# A nanobody against sirohydrochlorin cobaltochelatase

The surface that this nanobody covered was a mostly helical patch on a bacterial sirohydrochlorin cobaltochelatase, an enzyme of vitamin B12 synthesis. One helix ran through the patch, with the end of another helix and some loop residues alongside. The structures and outcomes we will look at all came from prediction rather than measurement, and real binding may differ.

The target's sequence: MKTAILLMAHGSRIPEANDAVREIAAMVKEMTGFEIVEVSFREQHLPDIQQGIDACVAQGAERVLLMPYFLFVGAHVQEDLPEEMAEARTRYPAVEFAMGGHLGVHRKLAEVAADRIAEALAATGWR

The starting nanobody: QVQLQESGGGLVQAGGSLRLSCAASGNSRDLYLMGWYRQAPGKEREFVAAIVISGYTIYADSVKGRFTISRDNAKNTVYLQMNSLKPEDTAVYYCASGPRKYWGQGTQVTVSS

Predicted structure:
């Protein structure tokens, strides 16, 4: 059965910020080997979550794993994501949908922050 | 219970254009997402383009910018406008819905160099 990954991000009016999520998705695709890795955005940015699901299904997905690409999940997201899945299940009853965990607390995120700190310190010239 | 009838295939020179049509009948759920797939000799069937009843379109990277999918919901007909055709676009083109549950008979597109 073909499984697609749908990364869900908040989205930004700044196109470069949204392109950064697409760059992450390309890395995820390479690292995991999934054939279908799509990106979607919340808060009226396109493609939205339903459009991302439509793209996964059109490309052959029989299973869609929805992955929140957020550091933390607030009350609105906790309510909205289950509703998005319910709508998709109604539209595609033959497709299996599951929700994965958000980024949250993870040592690899702290390591990225440490790298950025080191880069900034090197640039400042502080003694 | 979905019936799909393709038309518009043929022989065309590289750089040319063709327009494929798919006339459909069926319930609205099975026609929500409709699309085109293609199969070249000795290759697996591959995704080309799809369109949601709302008008949202999805394209394979290999055809983006050259192909345009559209639909007329009153006629339950989906169109694929194929411009700037290349020899590698040569394939049998299939209309599908539901998704990938119902298939047309296919229409041959041959692009000569």
């Amino acid at each position: 059965m073909k499984t697609a990954i749908l990364l869900m991000a908040h989205g930004s009016r700044i196109p470069e910020a949204n392109d950064a999520v697409r760059e992450i998705a390309a890395m995820v695709k390479e690292m995991t080997g999934f054939e279908i890795v799509e990106v979607s955005f919340r808060e009226q940015h396109l493609p939205d979550i339903q459009q991302g699901i439509d793209a996964c299904v059109a490309q052959g997905a029989e299973r869609v794993l929805l992955m929140p690409y957020f550091l933390f999940v607030g009350a609105h997201v906790q309510e909205d994501l289950p509703e998005e899945m319910a709508e998709a299940r109604t539209r595609y009853p033959a497709v299996e949908f599951a929700m994965g965990g958000h980024l949250g607390v993870h040592r690899k995120l702290a390591e990225v922050a440490a790298d950025r700190i080191a880069e900034a310190l090197a640039a400042t010239g502080w003694r | 219970q979905v019936q799909l009838q393709e038309s518009g295939g043929g022989l065309v020179q590289a750089g040319g254009s063709l327009r494929l049509s798919c006339a459909a009948s069926g319930n609205s759920r099975d026609l929500y997402l409709m699309g085109w797939y293609r199969q070249a000799p000795g290759k697996e069937r591959e995704f080309v383009a799809a369109i949601v009843i709302s008008g949202y379109t999805i394209y394979a990277d290999s055809v983006k910018g050259r192909f345009t999918i559209s639909r007329d919901n009153a006629k339950n007909t989906v169109y694929l406008q194929m411009n700037s055709l290349k020899p590698e676009d040569t394939a049998v083109y299939y209309c599908a819905s539901g998704p990938r549950k119902y298939w047309g008979q296919g229409t041959q597109v041959t692009v000569s160099s």

Residues are numbered sequentially along each chain, not by an antibody convention.

At the start, the binder's CDR1 lay against the target's Asp54, Val57, Ala58, Arg91 and Tyr92. CDR2 met Gln51, Asp54 and Ala55, while CDR3 reached Tyr92 and the stretch from Val57 to Ala61. From the binder's framework, Phe47 rested on the target's Ala58 and Gln59, and Tyr37 hydrogen-bonded to the backbone of Ala58. Each variant made one swap in the running best, which began as this design.

## CDR2 and CDR3 along the central helix

We begin in CDR2, with valine 52 to threonine. The binder's valine sat against the target's Asp54. Once this swap was made, the predicted interaction was undermined, and the starting design stayed in place. Threonine still touched Asp54, but the binder's Arg100 lost its hydrogen bond to the backbone of the target's Val57. Threonine has nearly the shape of valine, with a hydroxyl replacing a methyl, so the added polarity may have been the cost.

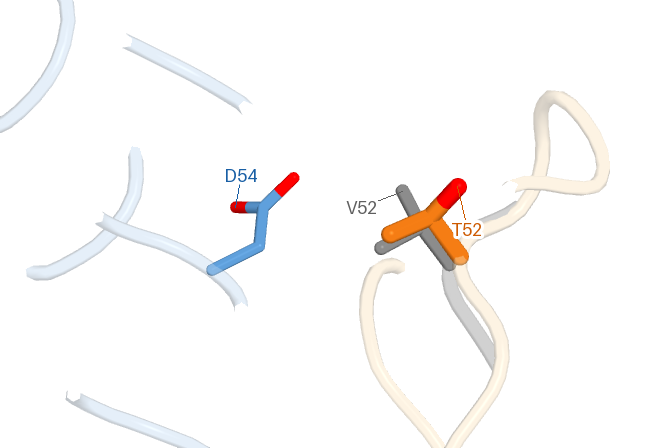
Valine 52 to threonine beside the target's Asp54, with the old side chain in gray, the new one in orange and target residues in blue. Throughout, dashed lines are the polar contacts of just the one model drawn; the text counts only contacts that most of the models share.

In CDR3 came proline 99 to alanine, where the proline touched the target's Val57 and Tyr92. Engineered into the running best, the swap tightened predicted binding, and it was carried forward. Alanine kept only the Tyr92 contact, and the binder's Arg100 gave up hydrogen bonds to the backbone of the target's Val57 and Ala61. Those losses do not explain a gain, though removing the proline ring may have let the loop settle more comfortably.

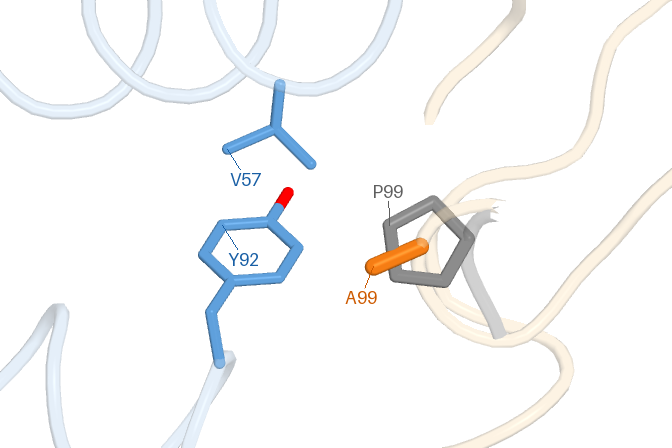
Proline 99 to alanine, with the target's Val57 and Tyr92.

## Positions 32 and 56 on either side of the site

The next variant took tyrosine 32 to lysine in CDR1. In the running best, this tyrosine lay against the target's Asp54, Arg91 and Tyr92, hydrogen-bonding to the aspartate and the arginine. It seemed from the prediction that the swap was highly unfavorable to binding, and the binder could no longer be placed reliably. Lysine could in principle pair with Asp54, but it offers no flat ring and would bring positive charge near Arg91.

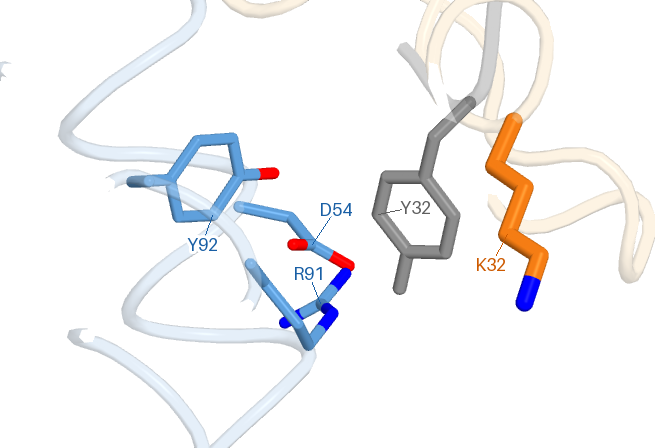
Tyrosine 32 to lysine, with the target's Asp54, Arg91 and Tyr92.

Across the site in CDR2, the swap was tyrosine 56 to leucine. The binder's tyrosine rested on the target's Gln51. Carrying leucine, the binder was severely impaired in predicted binding relative to the running best. No trustworthy arrangement of the complex emerged. A ring can lie flat against a glutamine side chain, and a branched hydrocarbon probably could not reproduce that fit.

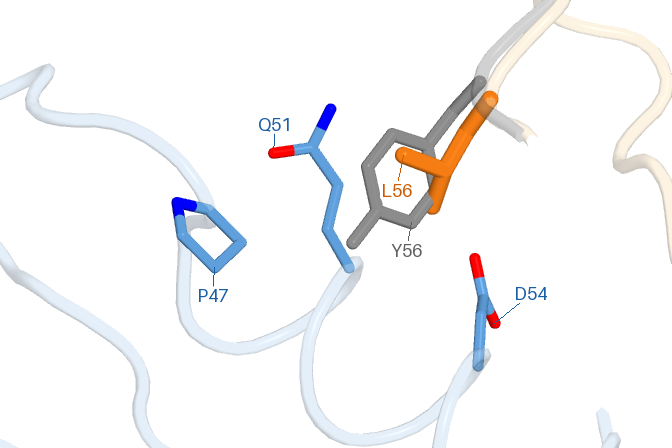
Tyrosine 56 to leucine, with the target's Pro47, Gln51 and Asp54.

Then came tyrosine 56 to glutamine, again replacing the ring on the target's Gln51. Once it was made, the modelled interaction was badly weakened, and the binder's position became uncertain. Glutamines can hydrogen-bond to each other, but that possibility apparently did not make up for the ring.

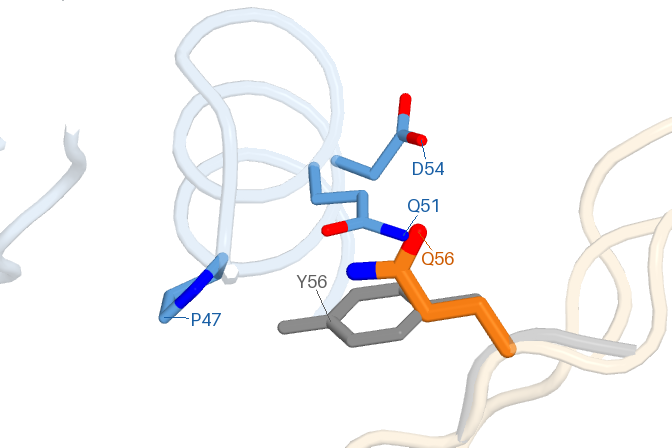
Tyrosine 56 to glutamine, laid onto the earlier design's pose, with the target's Pro47, Gln51 and Asp54.

Tyrosine 56 to histidine put a different ring at the contact with the target's Gln51. Introduced into the running best, it greatly loosened predicted binding and left no dependable docking. Histidine is aromatic, but its ring is smaller and more polar, which suggested that aromaticity alone was not enough.

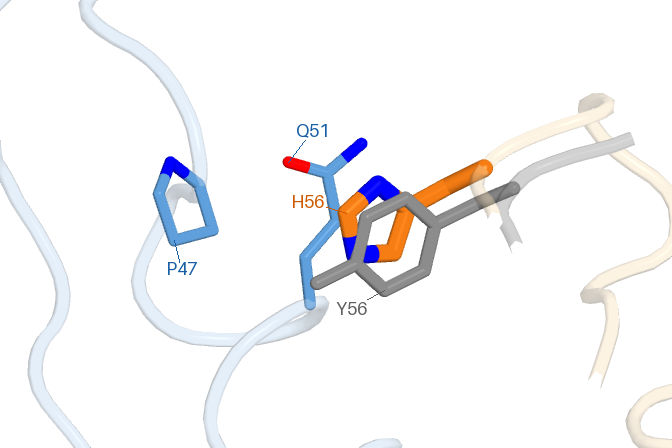
Tyrosine 56 to histidine, with the target's Pro47 and Gln51.

Back in CDR1, tyrosine 32 to leucine replaced the side chain that met the target's Asp54, Arg91 and Tyr92. This swap appeared strongly unfavorable to predicted binding, and the complex had no convincing geometry. Leucine adds no charge, so repulsion by Arg91 could not account for both it and lysine. What they shared was the loss of the tyrosine ring and its hydroxyl.

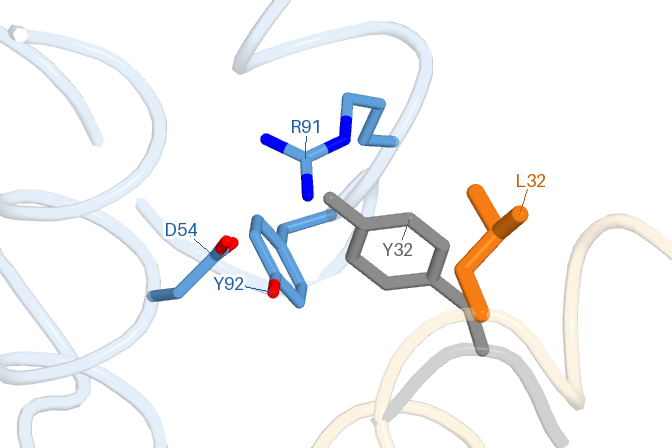
Tyrosine 32 to leucine, with the target's Asp54, Arg91 and Tyr92.

Tyrosine 56 to phenylalanine removed just the hydroxyl from the binder's ring on the target's Gln51. With phenylalanine, the binder was essentially unchanged in predicted binding, and the running best kept its tyrosine. The new ring still lay on Gln51 and also reached the target's Pro47. The hydroxyl therefore looked dispensable, and the six-membered ring looked like the useful part.

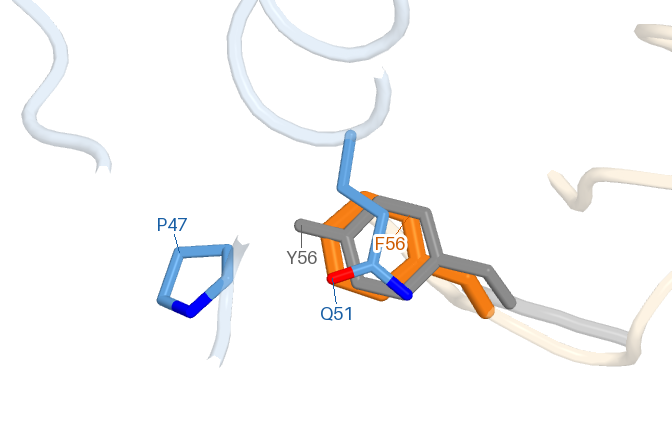
Tyrosine 56 to phenylalanine, with the target's Pro47 and Gln51.

## The CDR3 edge and the CDR2 contacts

The following variant changed alanine 99 to serine, where the binder's methyl group touched the target's Tyr92. Once serine was in, the computed interaction was sharply undermined. It only grazed the target's Val57, Tyr92 and Val95. These neighbors are largely nonpolar, so a hydroxyl may have been shielded from water without finding a partner. Taken with the proline result, this pointed to a small, nonpolar residue.

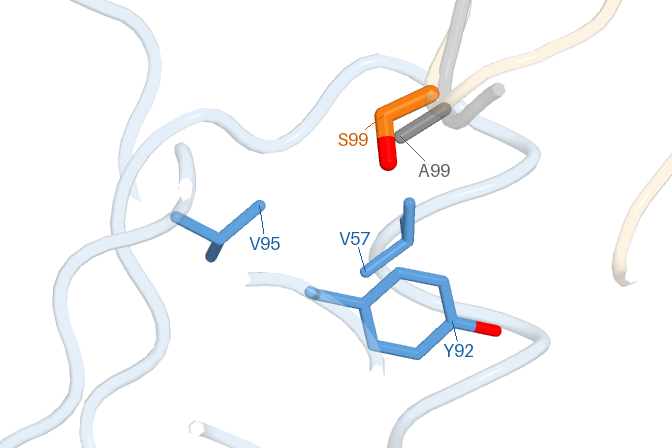
Alanine 99 to serine, with the target's Val57, Tyr92 and Val95.

Tyrosine 56 to serine traded the binder's ring on the target's Gln51 for a short side chain with a hydroxyl. Built into the running best, it loosened predicted binding drastically, and no clear binding mode remained. This mirrored phenylalanine: a ring without a hydroxyl had been tolerated, whereas a hydroxyl without a ring was not.

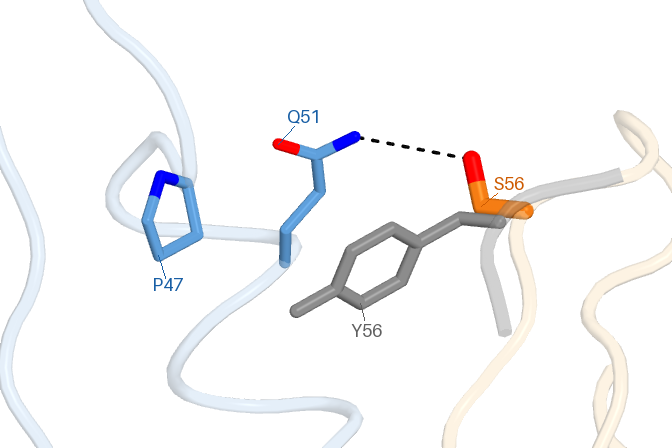
Tyrosine 56 to serine, with the target's Pro47 and Gln51.

Valine 52 to threonine then returned, now in a binder with Ala99, where the valine still touched the target's Asp54. It seemed very unfavorable to modelled binding, more so than before. This time the binder found no reliable placement. The direction was the same in both backgrounds, consistent with a preference for a nonpolar group even beside an aspartate.

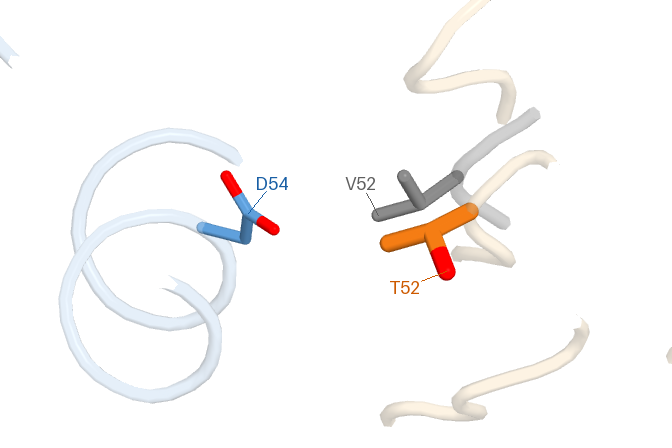
Valine 52 to threonine, with the target's Asp54.

## CDR1 between the helices

Tyrosine 32 to tryptophan enlarged the binder's ring that lay against the target's Asp54, Arg91 and Tyr92. Carrying tryptophan, the binder was far poorer in predicted binding than the running best. The new ring touched only Arg91, and the tyrosine's hydrogen bonds were gone. Elsewhere, the binder's Tyr56 reached the target's Pro47 and its Arg100 bonded to the backbone of Ala61, but these gains did not compensate. Alongside lysine and leucine, this suggested a need for both tyrosine's shape and its hydroxyl, although no variant separated the two.

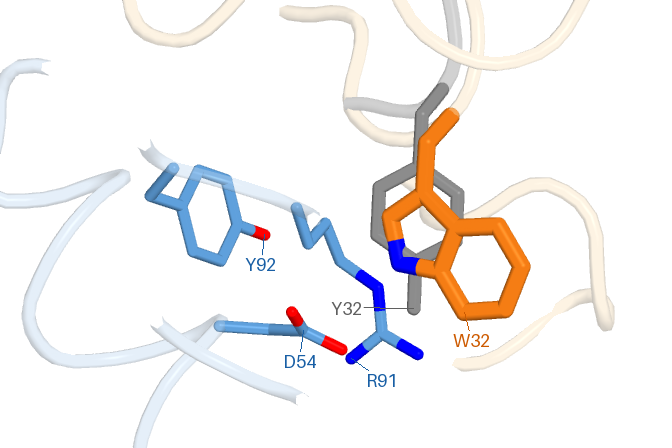
Tyrosine 32 to tryptophan, with the target's Asp54, Arg91 and Tyr92.

Next door was leucine 33 to alanine. The binder's leucine nestled against the target's Val57, Ala58 and Tyr92. Once it was shortened, the predicted interaction was heavily undermined, and the binder's location was left in doubt. Those target residues form a hydrophobic patch, and a lone methyl was probably too small to cover it.

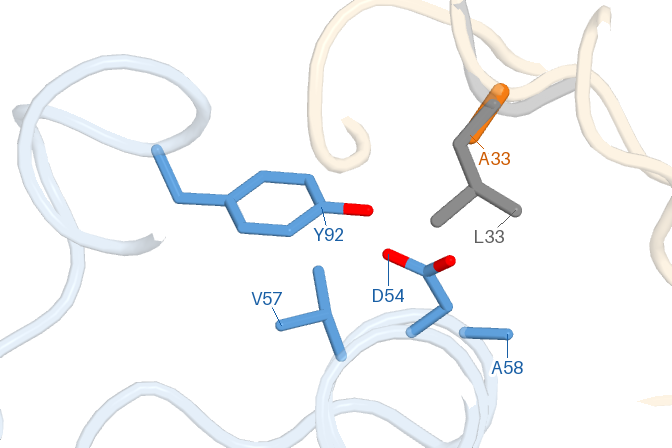
Leucine 33 to alanine, laid onto the earlier design's pose, with the target's Asp54, Val57, Ala58 and Tyr92.

## Along the CDR2 loop

Isoleucine 53 to valine changed a binder residue that had no persistent contact with the target. Engineered into the running best, it left predicted binding about the same, and it was not adopted. Valine also stayed clear of the target, so trimming a methyl here presumably disturbed little.

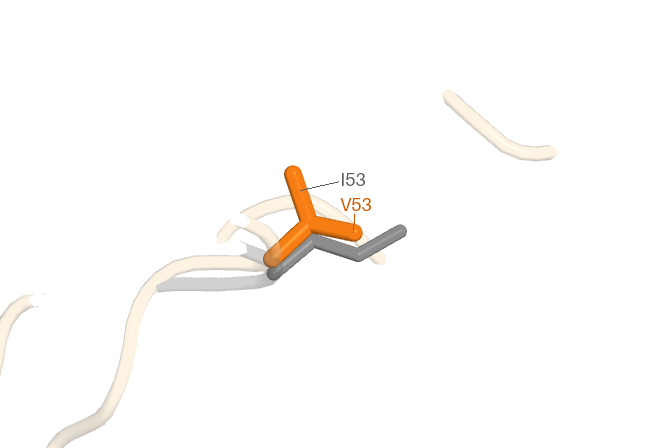
Isoleucine 53 to valine, with no target residue close enough to be drawn.

Beside it came serine 54 to aspartate, at another binder position with no lasting target contact. The swap appeared favorable to predicted binding, and this variant became the running best, now with both Ala99 and Asp54. The binder's new aspartate, which is distinct from the target's Asp54, made no steady contact either. The contacts thus offered no explanation, and an effect on loop shape or longer-range electrostatics is only a guess.

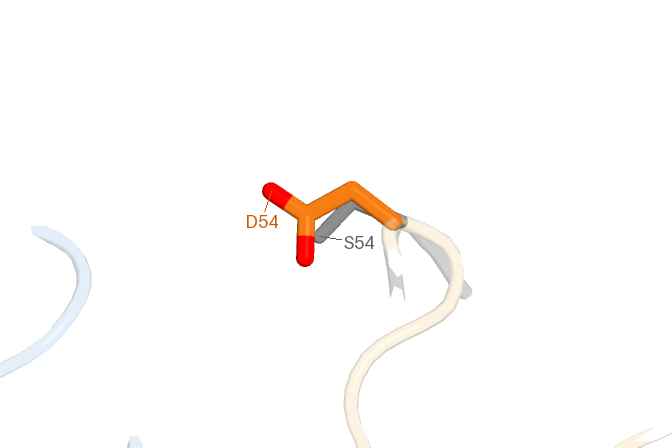
Serine 54 to aspartate on the binder, with no target residue close enough to be drawn.

Further along was isoleucine 58 to proline, where the binder's isoleucine lay on the target's Ala55. With proline, the binder was impaired in predicted binding, and the running best stood. Proline still touched Ala55, so the loss may have come from the backbone, which proline constrains and deprives of an amide hydrogen.

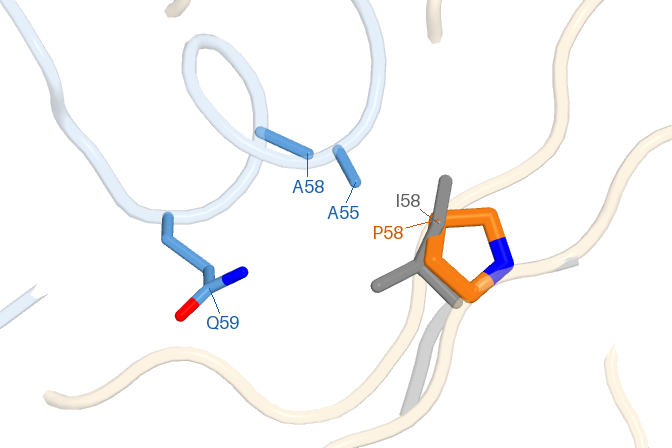
Isoleucine 58 to proline, with the target's Ala55, Ala58 and Gln59.

Tyrosine 56 to isoleucine set a branched hydrocarbon in place of the binder's ring on the target's Gln51. Once this was done, the predicted interaction was greatly weakened, with no credible placement of the binder. As with leucine, hydrophobicity apparently could not stand in for a flat ring.

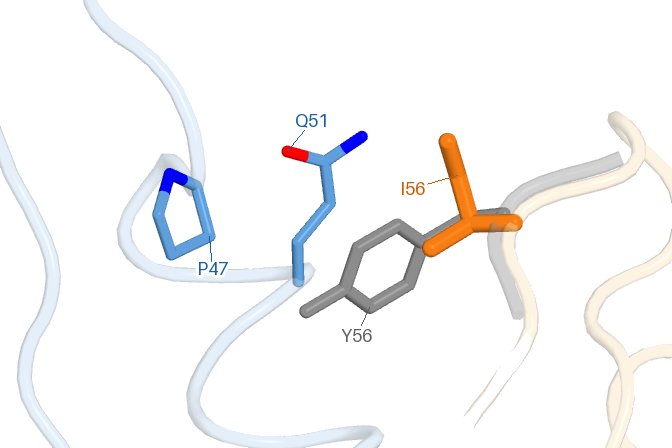
Tyrosine 56 to isoleucine, with the target's Pro47 and Gln51.

## The whole interface

The best design overall combined proline 99 to alanine with serine 54 to aspartate. It was predicted to bind far better than the starting nanobody, with moderate confidence in its interface.

Its sequence: QVQLQESGGGLVQAGGSLRLSCAASGNSRDLYLMGWYRQAPGKEREFVAAIVIDGYTIYADSVKGRFTISRDNAKNTVYLQMNSLKPEDTAVYYCASGARKYWGQGTQVTVSS

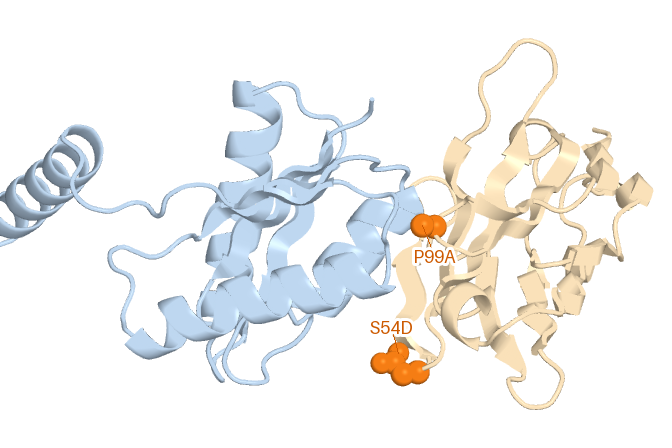
The final complex, with the target in pale blue, the binder in pale orange and the side chains that differ from the start as orange spheres.

So what did this target want from a binder? The predictions favored tyrosine at binder position 32, lying against the target's Asp54, Arg91 and Tyr92 and hydrogen-bonding to that aspartate. They favored leucine's nonpolar bulk at 33, over the target's Val57, Ala58 and Tyr92, and a six-membered aromatic ring at 56, either tyrosine or phenylalanine, on Gln51. Valine at 52, isoleucine at 58 and a small alanine at 99 completed the packing. Just outside the contacts, aspartate was preferred at 54, and 53 tolerated valine. The binder's Tyr37, Phe47 and Arg100 also met the target in the final model, but were never varied.

The predictions argued against a hydroxyl at 52 or 99, proline at 58 or 99, and shortening Leu33 to alanine. They also disfavored lysine, leucine or tryptophan at 32, and aliphatic or smaller polar side chains at 56, histidine included.